# Design review: a minibinder against Alcaligenaceae nitrate reductase

The target is nitrate reductase from Alcaligenaceae, possibly a single domain of it.

Target sequence: MAGESNHGKSYQHLRVAMRIASLLVRTGNMIEAEQAVSAIPGVEIHARDEKSGTLLVTVEDGEGYAVADSLSAISLAKPVLCATLIYEHTEELPEPMGA

Starting binder sequence: SRRERYLRILKQLVIITGLYKMGALNVDGVVERLKELFTEEEAERAKRLIEEKFEKYGLNEEQKTQVVGDVAILILDESFANQ

Co-folded model of the target and the binder:
Amino acid sequence: MAGESNHGKSYQHLRVAMRIASLLVRTGNMIEAEQAVSAIPGVEIHARDEKSGTLLVTVEDGEGYAVADSLSAISLAKPVLCATLIYEHTEELPEPMGA
Amino acid sequence: SRRERYLRILKQLVIITGLYKMGALNVDGVVERLKELFTEEEAERAKRLIEEKFEKYGLNEEQKTQVVGDVAILILDESFANQ
Repeated sequence: MAGESNHGKSYQHLRVAMRIASLLVRTGNMIEAEQAVSAIPGVEIHARDEKSGTLLVTVEDGEGYAVADSLSAISLAKPVLCATLIYEHTEELPEPMGA
Repeated sequence: SRRERYLRILKQLVIITGLYKMGALNVDGVVERLKELFTEEEAERAKRLIEEKFEKYGLNEEQKTQVVGDVAILILDESFANQ
């Protein structure tokens, strides 16, 4: 595969960006799943379908946490059967003064 | 602030797009939610764009979801550029 680049993203890392995504989370136990995913930084629940065992959640970047880590934590939570990404958007933010 | 308002609306659009995919909203429901965030003219433009793309192309459900999200964000960006 020509153009295989593992690290093109490193040049974009110097720009602060906020990533936000929505997911469908499938579970066999809605109460446990809500508790588990709500404890993950940057995750919020916005809708529930108890008949299908589905949660609509958003995940966003924030201070000290990133969407990728929160997605991993959702997928690994015991009551979560699977998590499907619906829609994602990345927005550039004003530069923070960073150490 | 203006930036905080932009990001709050953006989050609502990601939620609305998720509700569409979940089957909780159809296109008319999406447009009704957009009228809460934008002017009626802006929401009607979103409606026209979504309907045009749905009619012009044979889209599967995943592609339709992307159209809904992408149009909503386009309207957000146009709305804030007009300020």

All structures and binding outcomes here are computed predictions, not measurements.

## Helix 1 across the target's strands

Round 1 changes the binder's M to W at position 22, and predicted binding is reduced. The methionine lies against target L24, A47, R48, D49 and T54. Tryptophan keeps these partners and adds L56, but binder L7 leaves target E91 and binder Q66 loses its hydrogen bond to the target's I86 backbone. The rigid ring may fit only by shifting the binder. The starting design remains the template, the best design so far, on which each round builds.

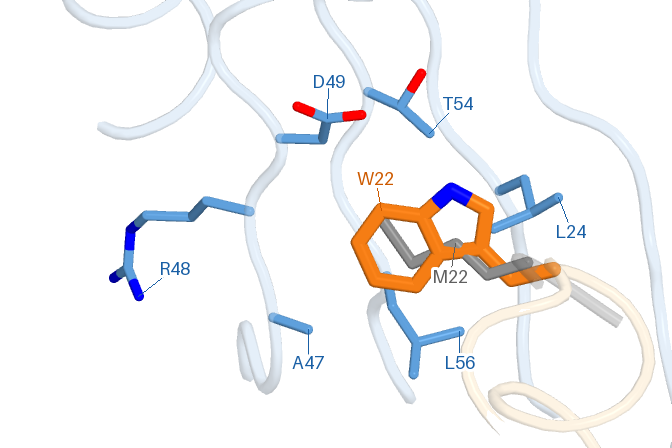
M to W at position 22 beside target L24, A47, R48, D49, T54 and L56, with the old side chain gray, the new one orange and the target blue. Dashes in these pictures mark polar contacts in a single prediction; only those that persist from model to model count as bonds in the text.

Round 2 combines Y to K at position 6, V to T at position 14 and G to L at position 18. The modelled interaction gets much weaker, and the edits are dropped. K6 trades tyrosine's hydrogen bond to target E91 for a salt bridge, while T14 gains a backbone hydrogen bond to target S22 but packs only against I20. L18 presses on target S22, L23, L24, L56 and I86, where glycine made little contact. Its bulk may displace the helix, and binder D77 also ends up near the like-charged target E91, but no single cause is isolated.

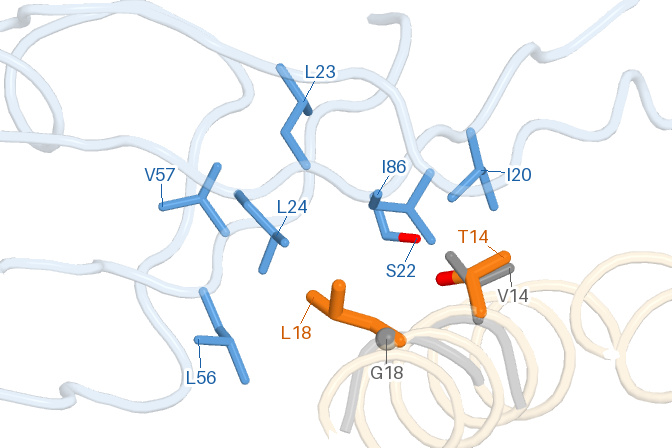
V to T at position 14 and G to L at position 18, with target I20, S22, L23, L24, L56 and I86.

Round 3 brings R to K at position 3, V to I at position 14 and G to N at position 58. The design is predicted to bind better and becomes the template. K3 forms a salt bridge with target E91, which the arginine only grazed. I14 keeps valine's contacts with target I20, A21 and S22 and extends to Y87. Either gain could matter, whereas position 58, in a binder loop, has no lasting contact before or after.

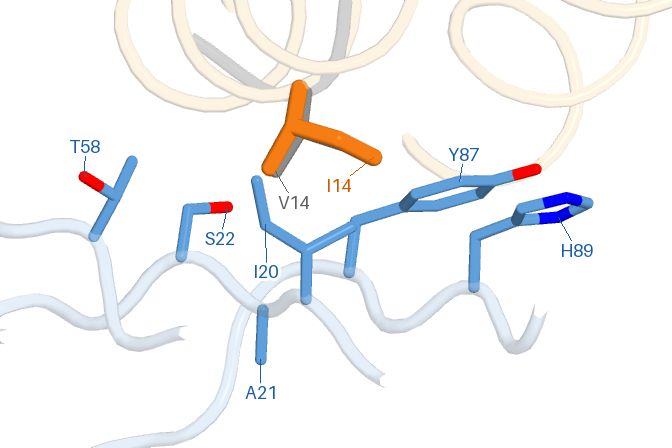
V to I at position 14, with target I20, A21, S22 and Y87.

## Helices 1 and 4 around target H89 and I20

Round 4 tries I to W at position 73, in helix 4, and the predicted effect is strongly negative. Isoleucine rests on both target Y87 and H89. Tryptophan packs against H89 and hydrogen-bonds to it, but leaves Y87. The ring is probably too large for this spot, so I73 stays.

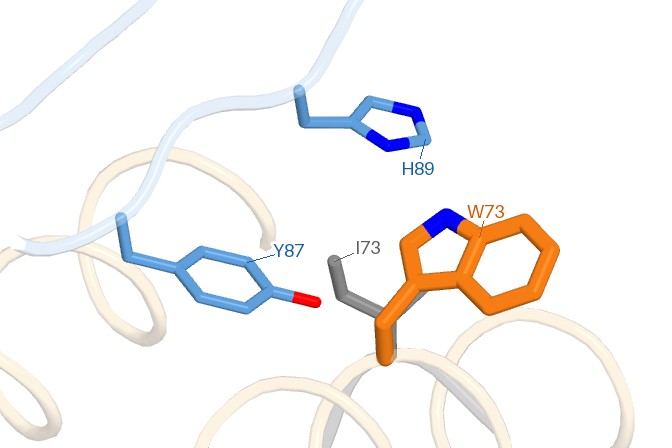
I to W at position 73, with target Y87 and H89.

Round 5 makes L to E at position 10, K to R at position 11 and L to I at position 19. Predicted binding is greatly reduced, leaving the template as it is. E10 keeps leucine's contact with target H89, adding a hydrogen bond to it and a salt bridge with target R19. R11, like lysine, lies on target I20 and pairs with E44 and E60. Binder I19 nearly loses leucine's contact with target L56, and binder Y6 and L7 stop packing on E91. The new polar bonds may not repay the lost packing and the cost of partly burying a charge.

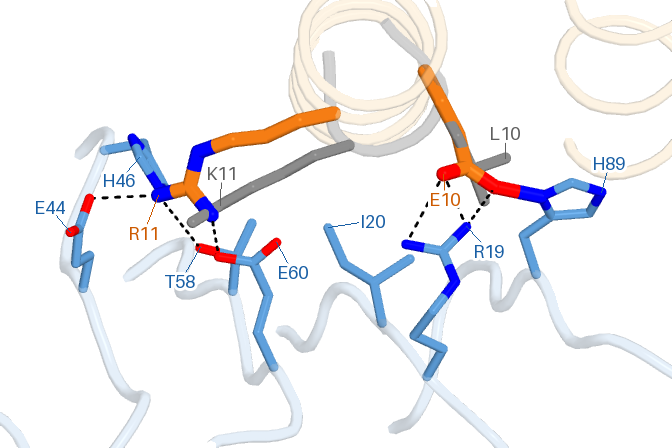
L to E at position 10 and K to R at position 11, with target R19, I20, E44, E60 and H89.

In round 6 the edits are K to N at position 11, D to E at position 70 and I to M at position 73. This design is predicted to bind far worse and is set aside. No reliable bound arrangement emerges, so only the old contacts offer clues. Neutral asparagine cannot replace lysine's salt bridges with target E44 and E60, and a longer acid may disturb D70's hydrogen bonding to target Y87. I73 had rested on Y87 and H89.

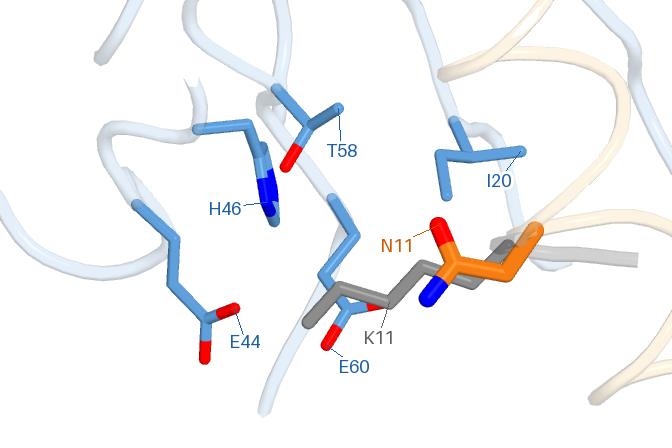
K to N at position 11, with target I20, E44 and E60.

## The patch around target L56 and H46

Round 7 introduces G to V at position 18, M to H at position 22 and Q to K at position 66. Together they are predicted to diminish binding sharply, and none is kept. The binder's placement is again uncertain. Valine adds bulk where glycine skims target S22, L56 and I86, histidine replaces a flexible hydrophobic chain beside target L24, and lysine removes the glutamine that bonds to the I86 backbone. Both rounds that enlarge position 18 fare badly, suggesting limited room, though each includes other edits.

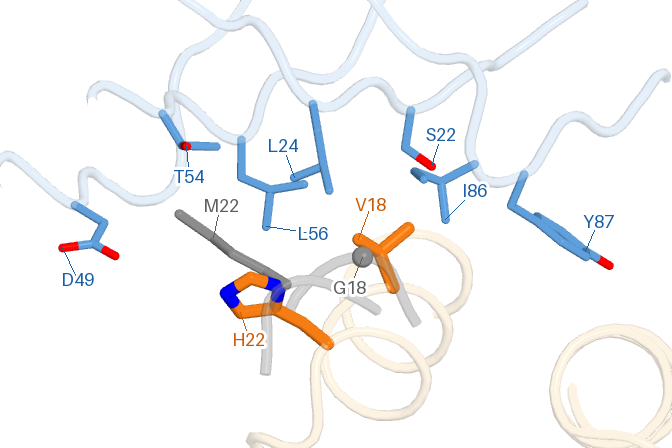
G to V at position 18 and M to H at position 22, with target S22, L24, D49, T54, L56 and I86.

Round 8 pairs Y to E at position 6 with I to V at position 15 and G to V at position 69. The modelled interaction becomes far weaker, and the template stands. E6 loses tyrosine's contact with target E91, plausibly through charge repulsion. V15 still touches target H46. V69 packs on target Y87 but lacks glycine's backbone hydrogen bond to it, and binder T17 also leaves Y87, as though the added side chain holds the surfaces apart.

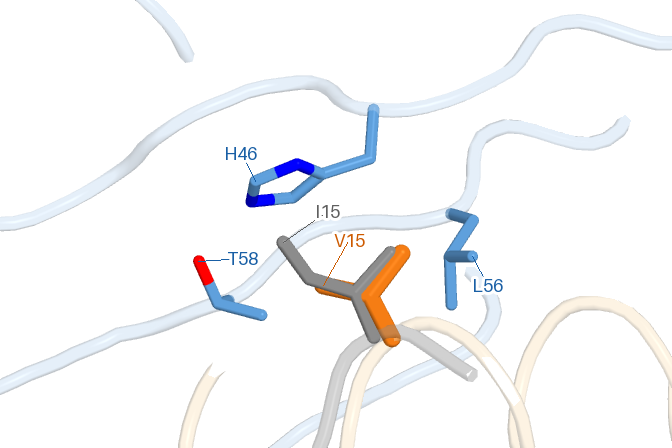
I to V at position 15, with target H46, L56 and T58.

Round 9 tests I to V at position 14, I to M at position 15 and I to L at position 73. Predicted binding is essentially unchanged, so the edits are not adopted. V14 gives up target Y87 but gains a backbone hydrogen bond to S22. M15 retains target H46, and L73 retains Y87 and H89. These sites seem to accept similar hydrophobic side chains, although small gains and losses could be cancelling.

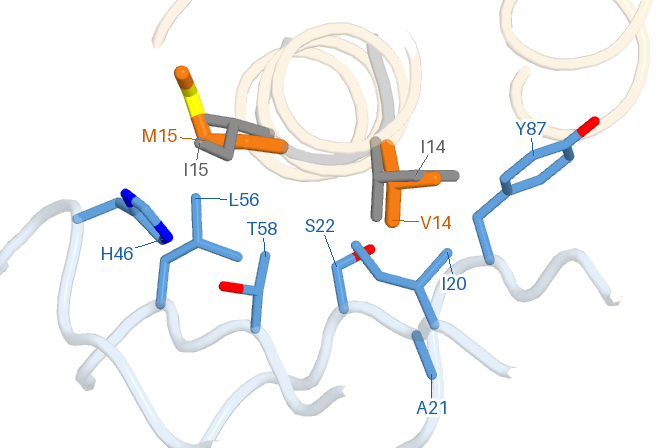
I to V at position 14 and I to M at position 15, with target I20, A21, S22, H46 and Y87.

Round 10 changes K to L at position 3, L to K at position 10 and I to L at position 15. The predicted effect is strongly negative, and all are discarded. With no trustworthy model of the complex, the new contacts are unknown. Previously, K3 paired with target E91, L10 lay on H89 and I15 on H46. As in round 5, a charge replaces L10, which makes that edit a suspect without proving it responsible.

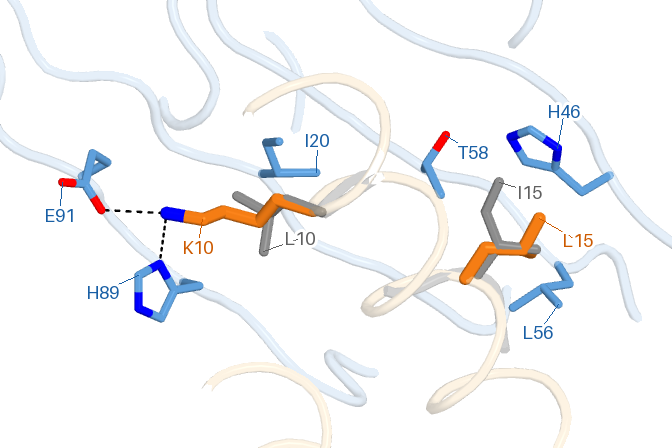
L to K at position 10 and I to L at position 15, with target I20, H46, H89 and E91.

## Target Y87 and the acidic pair E44 and E60

Round 11 is I to V at position 73 alone, and the design is predicted to bind about as well as the template, which keeps I73. Valine only brushes target Y87 and H89, where isoleucine packs against them. That packing therefore seems to contribute little, and too much bulk here appears costlier than too little.

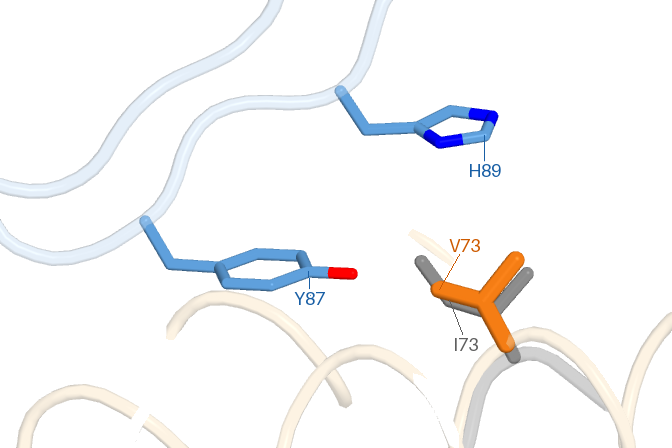
I to V at position 73, with target Y87 and H89.

Round 12 makes K to Q at position 11, I to N at position 15 and K to I at position 21. Predicted binding is heavily reduced, and nothing carries forward. Q11 stays on target I20 but exchanges the salt bridges with E44 and E60 for a hydrogen bond to E44. N15 still meets target H46, now with a polar group, and I21 still meets I86. Lost charge pairing is a plausible cause, consistent with round 6, though the polar residue at position 15 may contribute.

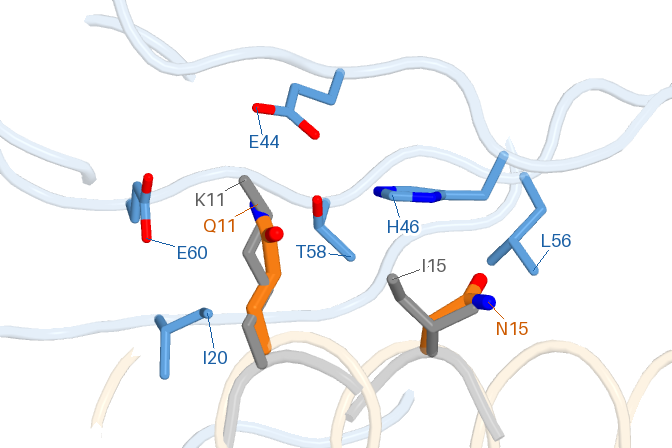
K to Q at position 11 and I to N at position 15, with target I20, E44, H46 and E60.

Round 13 applies K to R at position 3, I to V at position 14 and G to E at position 29. The modelled interaction gets weaker, so the template holds. R3 keeps the salt bridge with target E91 but packs on P94 instead. V14 loses target Y87, and binder Q66 loses its bond to the I86 backbone. Position 29, in helix 2, has no steady contact as either residue. Round 9 showed both losses with no predicted penalty, so the contacts do not fully explain this result.

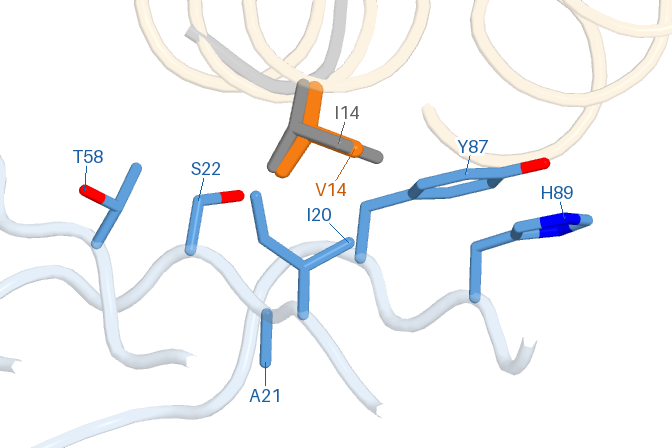
I to V at position 14, with target I20, A21, S22 and Y87.

Round 14 swaps I to M at position 73, leaving predicted binding about the same and the template intact. Methionine covers target Y87 and H89 just as isoleucine does. This suggests that the decline in round 6 owes more to the edits at positions 11 and 70.

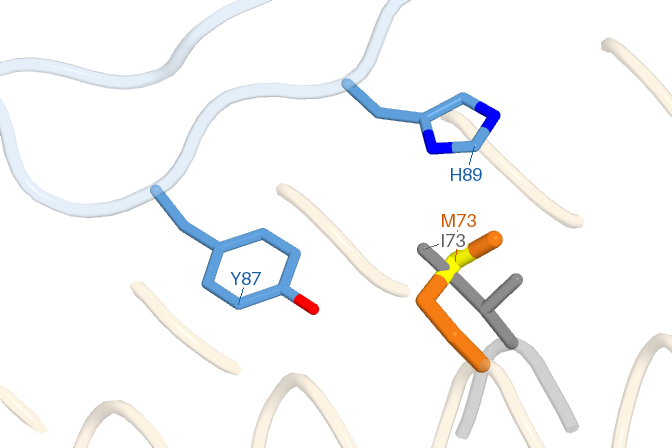
I to M at position 73, with target Y87 and H89.

## Target E91 and the adjoining loop

Round 15 changes Y to R at position 6. It is predicted to boost binding, and R6 enters the template. Tyrosine only packs against target E91, whereas arginine both packs and forms a salt bridge. Binder L10 also reaches E91, while K3 gives up its own salt bridge there. Position 6 may be the better place from which to pair with this acid. Lysine made such a bridge in round 2, where the accompanying edits may have masked any benefit.

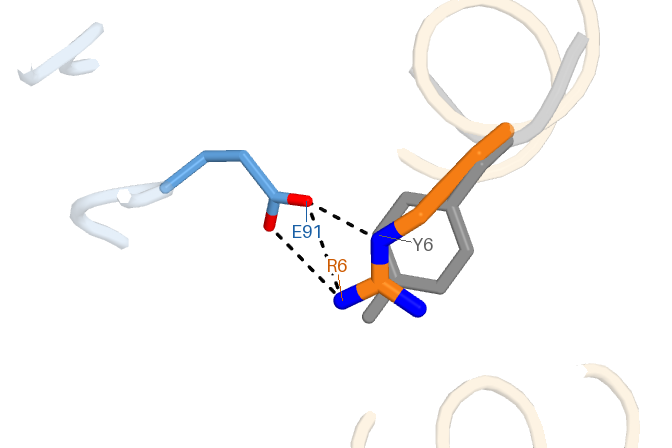
Y to R at position 6, with target E91.

Round 16 combines K to L at position 3, K to R at position 21 and V to I at position 68. Predicted binding is improved, and all are carried forward. K3 had been left grazing target L93, whereas L3 packs against L93 and P94. R21 adds target L24 to lysine's contact with I86, and position 68 stays off the interface. Binder I14 and T17 gain hydrogen bonds to target S22, while M22 trades R48, D49 and T54 for L56. Credit cannot be divided, but leucine plausibly suits position 3 now that R6 serves E91, which was not so in round 10.

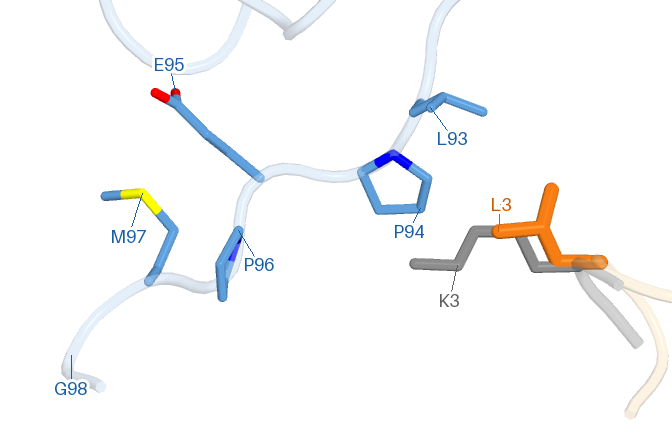
K to L at position 3, with the target loop from L93 and P94 to G98.

## The whole interface

The round 16 design is the best overall and is predicted to bind far better than the start, with a confidently modelled interface. It carries L3, R6, I14, R21, N58 and I68.

Final binder sequence: SRLERRLRILKQLIIITGLYRMGALNVDGVVERLKELFTEEEAERAKRLIEEKFEKYNLNEEQKTQVIGDVAILILDESFANQ

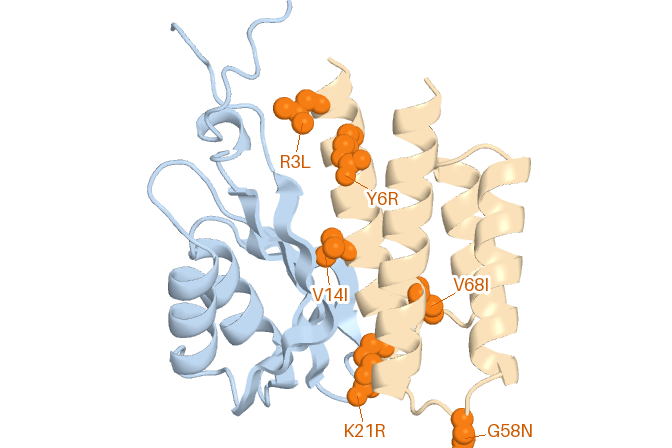
The final complex, with the target pale blue, the binder pale orange and side chains that differ from the start as orange spheres.

The predictions favor a helix that lays hydrophobic side chains across the target's strands and places positive charges at its acids. Binder R6 pairs with target E91, the one gain isolated by a single edit, and K11 pairs with E44 and E60. The hydrophobic contacts come from L3 on the target's L93 and P94, L10 on I20 and H89, I14 between I20 and Y87, I15 on H46, L19 on L56 and M22 on L24. Binder R21 reaches target L24 and I86. On helix 4, Q66, G69 and D70 hydrogen-bond to target I86 and Y87, and position 73 accepts isoleucine, valine, methionine and probably leucine.

The predictions weigh against tryptophan at position 22 and especially at 73. Less certainly, because the evidence comes from combined edits, they disfavor enlarging G18 or G69, placing a charge at position 10 or an acid at position 6, and removing the positive charge at position 11.